An arginine jutted from a β-strand of the target, just past a pair of acidic loop residues. The target was HypA, a hydrogenase maturation factor from Desulfomonile tiedjei, and its partner was a 91-residue minibinder.

Target sequence: MHEMAIVQSIMEILEQQATLHNAKKIVRVSLEFGALTGVMPASIEFGFEVLSKGGIAEGAALDIHIIPIKLYCFDCKKEVTLEDYQPMCPVCSSTSVHIIQGRDEMRIASLEIEDGSS

Starting binder: GRRRVPIDYDLFDEEWEEEDPGLTADEAERLVDEAIEVLREERAREAIVRLPAEEGGPEFVVFVKRRRDRYVLEIVRVDTKRVARVVRPVQ

Backbone model:
Amino acid sequence: MHEMAIVQSIMEILEQQATLHNAKKIVRVSLEFGALTGVMPASIEFGFEVLSKGGIAEGAALDIHIIPIKLYCFDCKKEVTLEDYQPMCPVCSSTSVHIIQGRDEMRIASLEIEDGSS
Amino acid sequence: GRRRVPIDYDLFDEEWEEEDPGLTADEAERLVDEAIEVLREERAREAIVRLPAEEGGPEFVVFVKRRRDRYVLEIVRVDTKRVARVVRPVQ
């Protein structure tokens, strides 16, 4: 299962970012994953709870956004958002398409921190 | 106090450049610069920039996205559907 490795990488980056921003605590972490990565939010949430214990992000709220799949259809000359992946344009059935979003995004979008004033 | 920090940090750091769906380096730089300019003028995080064929040349579509510290671009040559991926730092 790749979700624990993903969370482990996230935790390393959170420690680095906390140092960079002189954070005393991280209280919220916002994550984004492309739909085609197959990442399960519940697995990320579980791994985060486990791996954050005793660290700077313990107890932090976790916001996970799944970035929907978008195709550009070269025949329709417009983008189309998909709920489920398919290798053709849902409007015209063209196979002349390009995935423009939702393929492989994995990122920390933002943090909310307390920097120790008070 | 409590504050929000946008960090826009990609966990995936593999850089992927494709130089050739038939582009010279000069052509690629022009397409990149034009796409980034459109994105900046629109003040958007992403744009689809259709760049019409020059006389006798192919048409391109550039998909550009702004990260915090970089632009990520996919240049697609319309007739072949070949893709070049380009990353440029924000200046």

Every structure and outcome here came from a prediction model, so effects on binding are plausible estimates that were never measured.

That arginine was the target's Arg107. The binder's first two strands ran alongside target residues Met106 to Ile113, joined by backbone hydrogen bonds, while its later strands covered a second patch around the target's Tyr72, Phe74, His98 and Ile100. Each candidate mutated the best binder so far, called the baseline.

With Phe63Val, the binder likely ranked above the starting design, and it became the baseline. On the binder's fifth strand, the phenylalanine had touched the target's Tyr72, His98 and Ile100. Valine reached only Ile100, while the binder's Val61 picked up Tyr72. The smaller side chain may have let the sheet settle differently, though the contacts offered no clear explanation.

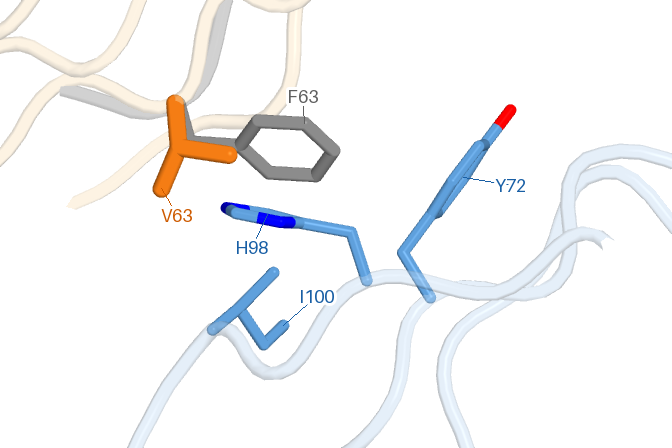
Phe63Val beside target Tyr72, His98 and Ile100, with the old side chain gray, the new one orange and target residues blue. Only one of the repeated predictions is pictured each time, with dashes for its possible hydrogen bonds; the discussion ignores those that don't recur across predictions.

The model suggested that Asp10Trp raised affinity, so it was carried forward. This second-strand position traded a salt bridge with the target's Arg107 for packing against both Arg107 and Glu105. A broad indole ring can lie along such long side chains, and it probably suited this partly acidic stretch better than another negative charge.

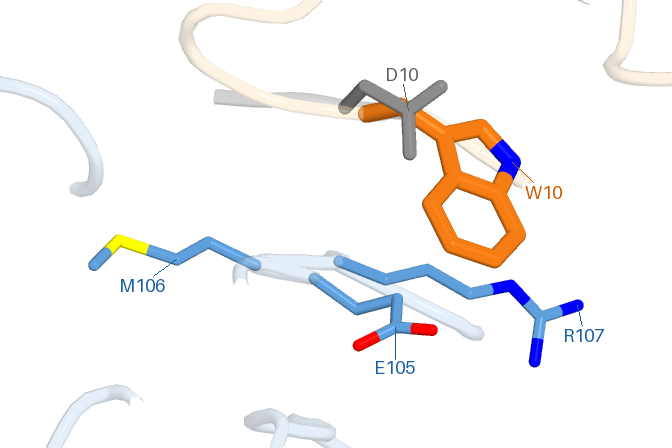
Asp10Trp with target Glu105, Met106 and Arg107.

The binder bearing Val63Phe was predicted to underperform the baseline by a wide margin, and valine stayed. The restored ring touched the target's Tyr72, Phe74, His98 and Ile100, but the binder's Leu11, Ile48 and Val61 lost contact with target Ile13, Ile100 and Tyr72, respectively. In this background, the ring seemed to gain its contacts at the expense of others.

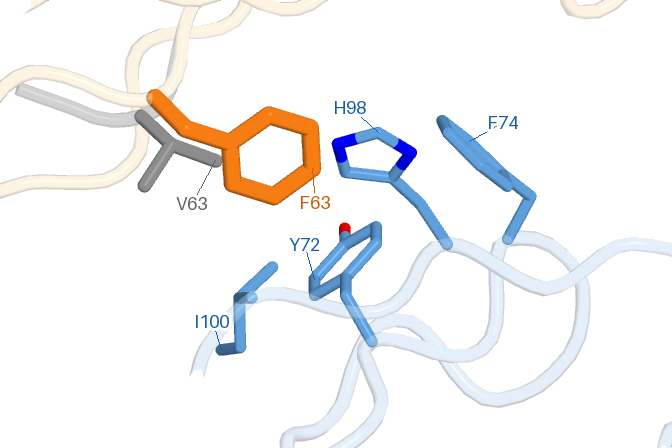
Val63Phe with target Tyr72, Phe74, His98 and Ile100.

If tested, Arg3Lys was expected to come out level with the baseline, which was retained. Lysine on the binder's first strand preserved the backbone pairing and packing with target Ile113, as well as the salt bridge to Asp115. Only the hydrogen bond to the backbone of target His21 disappeared, and it apparently mattered little.

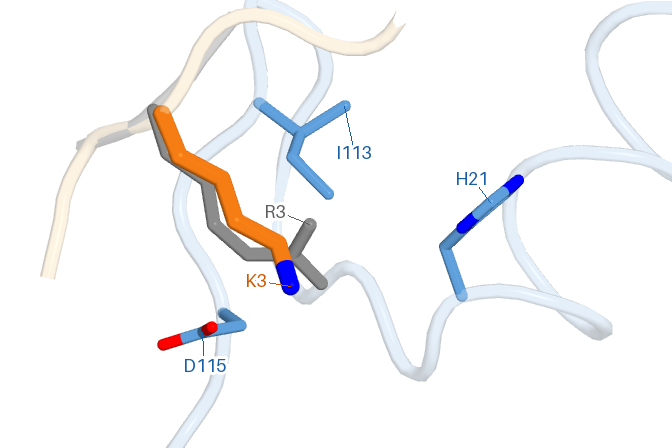
Arg3Lys with target His21, Ile113 and Asp115.

The Arg2Ile variant's modelled grip was looser than before, and it was dropped. Arginine had lain against the target's Val27, Glu112 and Glu114, forming a salt bridge with Glu112. Isoleucine kept only Val27, although the binder's Arg4 now touched Glu112. A branched hydrocarbon was probably a poor neighbor for two glutamates.

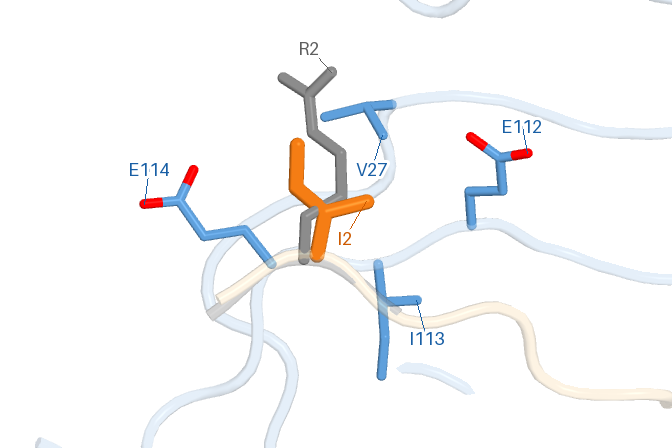
Arg2Ile with target Val27, Glu112, Ile113 and Glu114.

Assessing Phe12Pro against the target placed it far below the baseline in predicted binding. In the loop after the binder's second strand, phenylalanine had rested on target Ser9 and Met106, whereas proline made no lasting contact. Besides removing that cover, proline may have strained the backbone where the strand pairing ended.

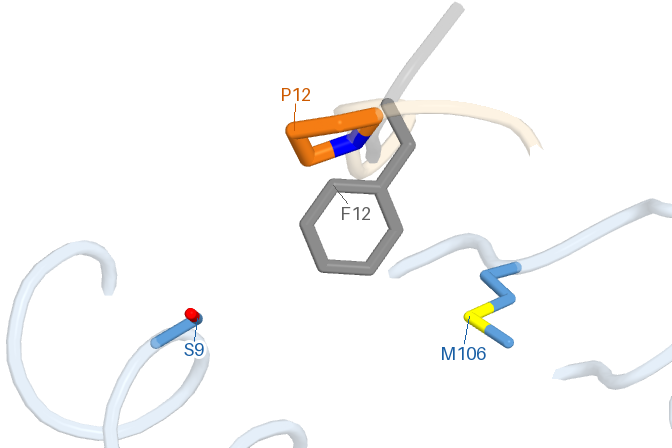
Phe12Pro with target Ser9 and Met106.

With Arg3Tyr, the binder likely ranked alongside the baseline, so arginine remained. Tyrosine gave up the hydrogen bond to target His21 and the salt bridge to Asp115, but packed against Ile113 and Asp115 and kept the backbone pairing. The position therefore seemed not to need a positive charge.

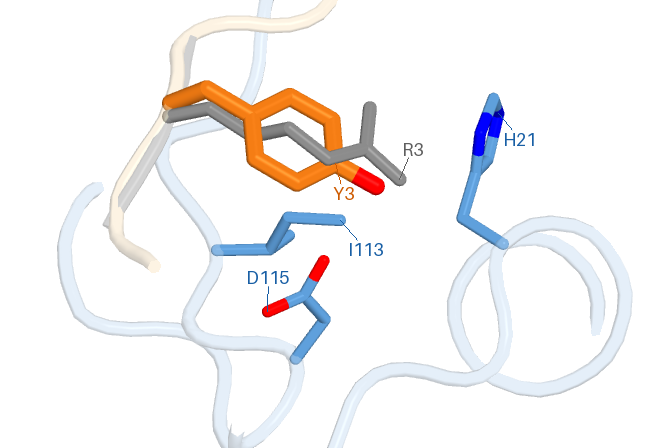
Arg3Tyr with target His21, Ile113 and Asp115.

The model suggested that Asp8Leu left affinity far lower than before, and it could no longer place the binder reliably. Aspartate on the binder's second strand had formed a salt bridge with target Arg107 while its backbone bonded to Ile108 and Ala109. Leucine could not pair with that charge, which may have helped hold the strands in register.

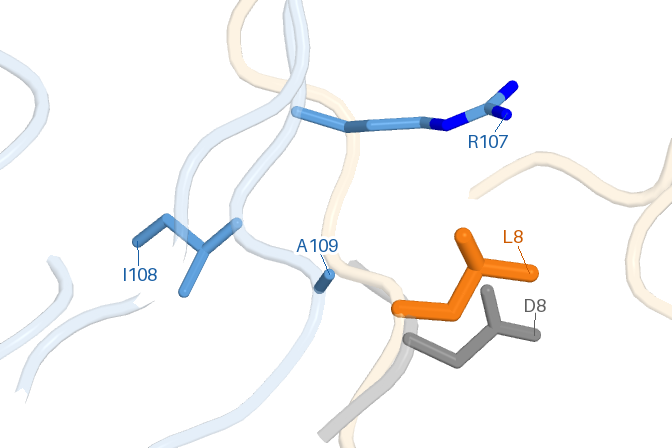
Asp8Leu with target Arg107, Ile108 and Ala109.

The binder bearing Asp8Thr was also predicted to fall far short of the baseline, again without a trustworthy pose. Threonine is small, polar and comfortable in strands, but uncharged. Together, the two rejected substitutions pointed to the carboxylate facing target Arg107 as the feature that mattered.

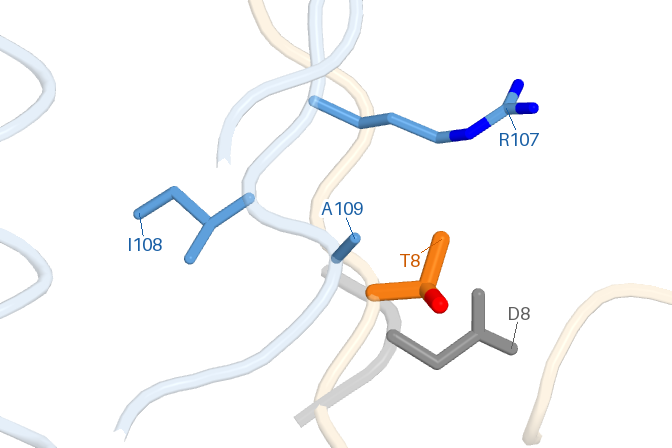
Asp8Thr with target Arg107, Ile108 and Ala109.

In a test, Lys65Asn was expected to finish far behind the baseline, and it was discarded. From the binder's fifth strand, lysine had reached both the backbone of target Ile100 and the charge of Glu105. Asparagine is shorter and neutral, so it probably could not bridge them, although the modelled complex was too uncertain to show this.

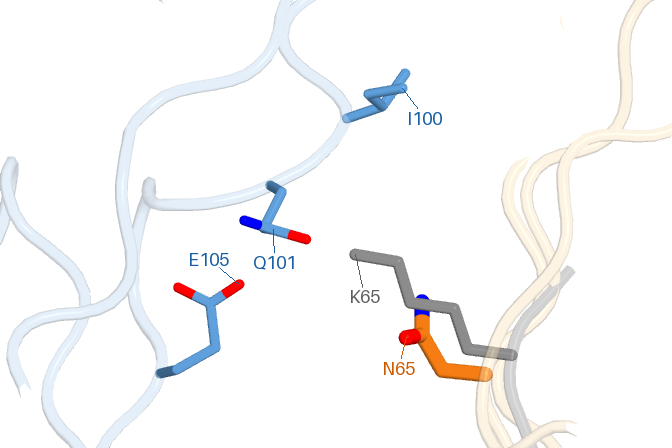
Lys65Asn with target Ile100, Gln101 and Glu105.

The Trp16Gln variant's predicted hold on the target was weaker than before, so tryptophan stayed. Neither side chain at this third-strand position touched the target consistently, yet the binder's Ile7 lost target Ile108 and its Leu11 lost Ile13. The effect looked indirect, perhaps arising through support of the binder's own fold.

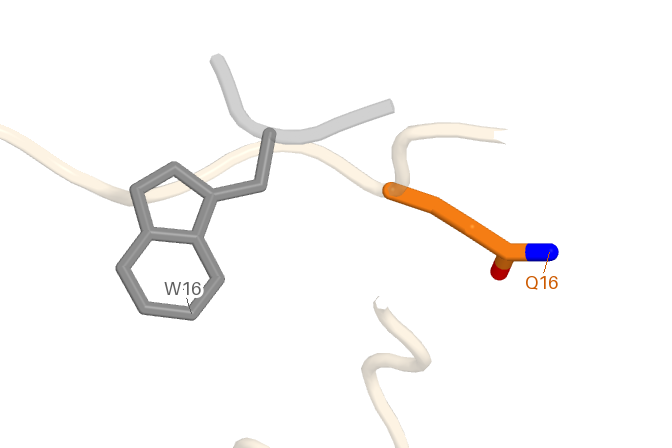
Trp16Gln, with the old binder laid onto the new pose and no target residue near enough to draw.

Computed against the target, Glu46Arg placed above the baseline and replaced it. Glutamate on the binder's fourth strand had only grazed target Gln101. Arginine formed a salt bridge with Glu79, which apparently outweighed its closeness to the target's positive Lys70 and the loss of binder Ile48's packing on Glu79 and Ile100.

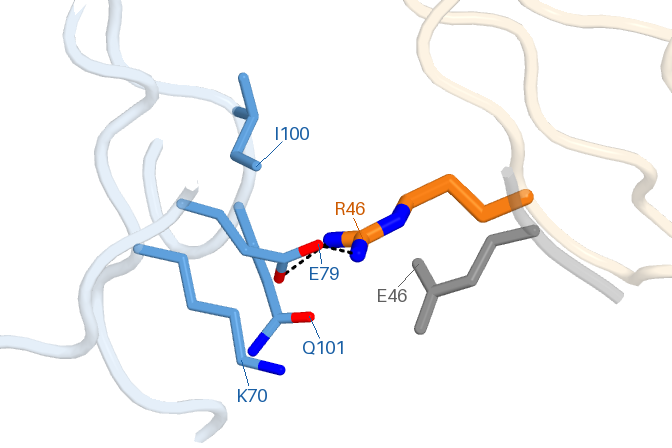
Glu46Arg with target Lys70, Glu79, Ile100 and Gln101.

With Leu11Met/Val63Phe/Arg82Ala, the binder likely ranked above the baseline, and all three were kept. Met11 retained the backbone bond to target Met106 and packed on Ile10, Ile13 and Met106, giving up Ser9 and Ile108. Phe63 again covered the target's Tyr72, Phe74, His98 and Ile100, while position 82 had no stable contact before or after. The binder's Glu74 gained packing on His98, and its Lys65 lost the Glu105 salt bridge. No single mutation could be credited, but phenylalanine's earlier penalty evidently depended on the surrounding sequence.

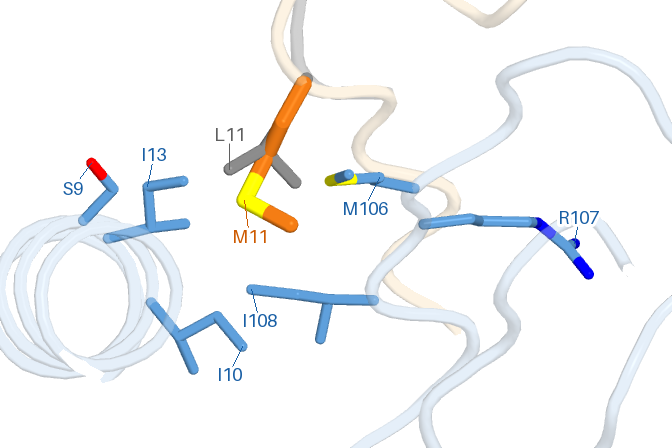
Leu11Met with target Ser9, Ile10, Ile13, Met106, Arg107 and Ile108.

The model suggested that Val87Leu lowered affinity sharply, and it was set aside. Neither residue on the binder's seventh strand engaged the target, though binder Phe12 lost target Ser9 and binder Glu74 lost its packing on His98. These small shifts did not account for so large a drop.

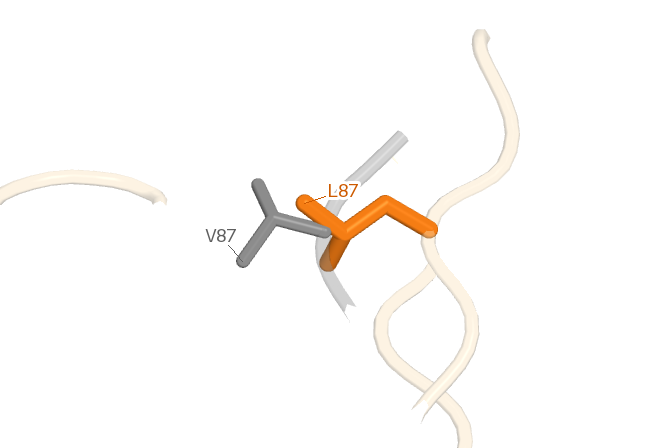
Val87Leu, with no target residue near enough to draw.

The binder bearing Arg2Asn was predicted to perform like the baseline, which stayed in place. Asparagine touched only target Glu112, giving up the salt bridges to Glu112 and Glu114, and the binder's Gly1 lost its hydrogen bonds to Asp115. Set beside the isoleucine result, this suggested that polarity counted for more here than charge.

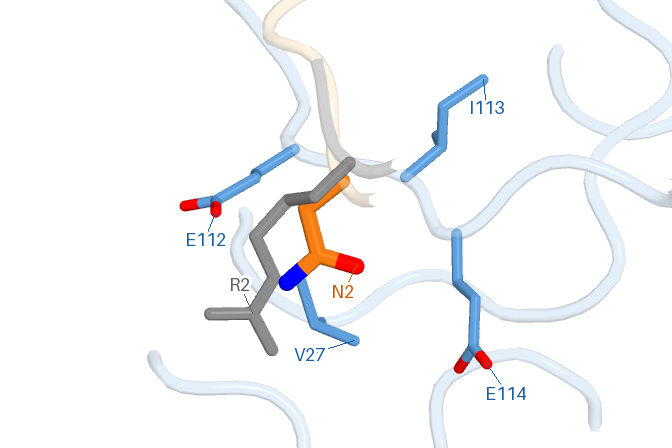
Arg2Asn with target Val27, Glu112, Ile113 and Glu114.

If tested, Glu19His/Asp20Asn/Arg68Pro was expected to come out ahead, and it became the baseline. All three sat in binder loops, and only the old Arg68 had even brushed the target, at Gln17. The binder's Lys65 regained its salt bridge with Glu105. Changed loop shape or overall charge might have helped, but the three effects could not be separated.

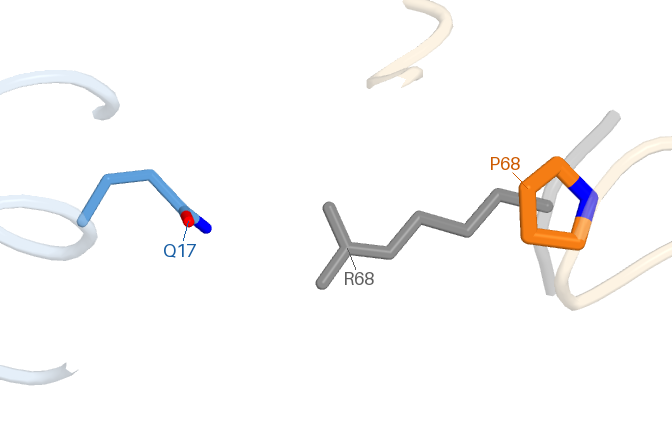
Arg68Pro with target Gln17.

The Arg3Met/Arg4Ala/Lys65Leu variant's computed grip was far looser than before, and no dependable pose emerged. The replaced side chains had made polar contacts with the target: Arg3 with His21 and Asp115, Arg4 with Ser110, and Lys65 with Ile100 and Glu105. Earlier candidates made the loss of Lys65 a plausible culprit, though this one did not isolate it.

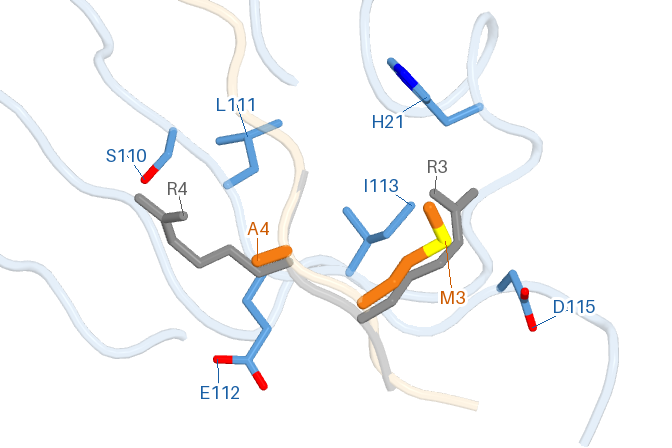
Arg3Met/Arg4Ala with target His21, Ser110, Leu111, Glu112, Ile113 and Asp115.

Evaluation of Trp10Glu put its predicted binding far below the baseline's. Glutamate formed a salt bridge with target Arg107 and a hydrogen bond to the Met106 backbone, but the ring's packing on Glu105 and Arg107 was gone. Binder Glu14 also came close to the like-charged target Asp104, and binder Arg85 to Arg103. As with the original aspartate, an acid seemed a poorer fit here than tryptophan.

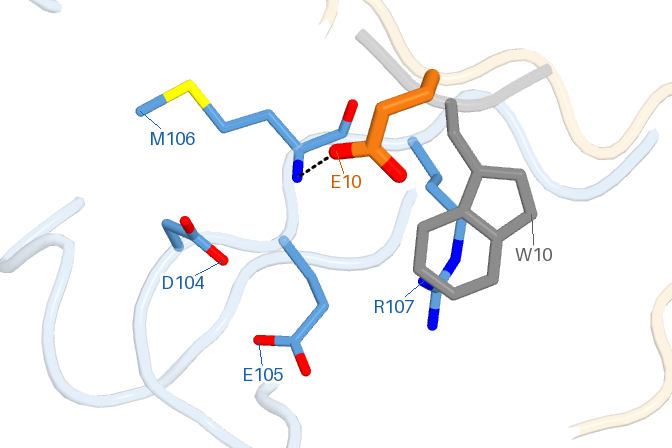
Trp10Glu with target Asp104, Glu105, Met106 and Arg107.

The best design overall carried Asp10Trp/Leu11Met/Glu19His/Asp20Asn/Glu46Arg/Arg68Pro/Arg82Ala, with position 63 back at phenylalanine. It was predicted to bind far better than the start, through a confidently modelled interface.

Final binder: GRRRVPIDYWMFDEEWEEHNPGLTADEAERLVDEAIEVLREERARRAIVRLPAEEGGPEFVVFVKRRPDRYVLEIVRVDTKAVARVVRPVQ

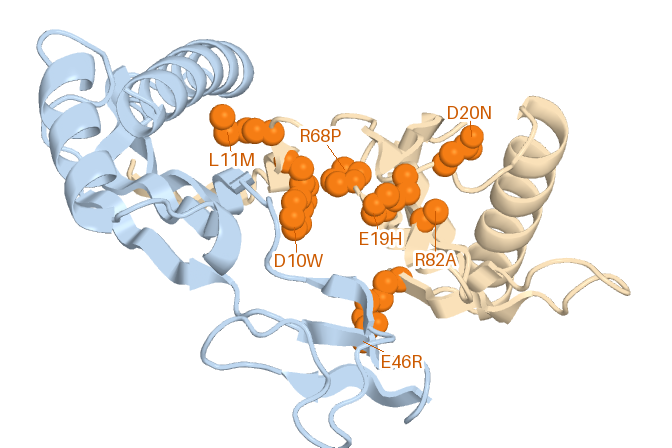
The final complex, with the target pale blue, the binder pale orange and side chains that differ from the start as orange spheres.

For this target, the predictions favored a binder that paired its backbone along target Met106 to Ile113 and met Arg107 in two ways, with an aspartate at binder position 8 and a tryptophan at 10. They favored hydrophobic side chains at 11 and 12 against the target's helix and Met106, a lysine at 65 reaching Ile100 and Glu105, and an arginine at 46 facing Glu79. Over the target's Tyr72, Phe74, His98 and Ile100, the choice between valine and phenylalanine at binder position 63 depended on the rest of the sequence. Position 3 accepted arginine, lysine or tyrosine, and position 2 appeared to prefer a polar residue.

The predictions argued against neutral replacements at binder positions 8 and 65, an acid at 10, proline at 12 and isoleucine at 2. They also favored keeping the binder's Trp16 and Val87, whose replacement was costly even though neither had a steady target contact when it was mutated.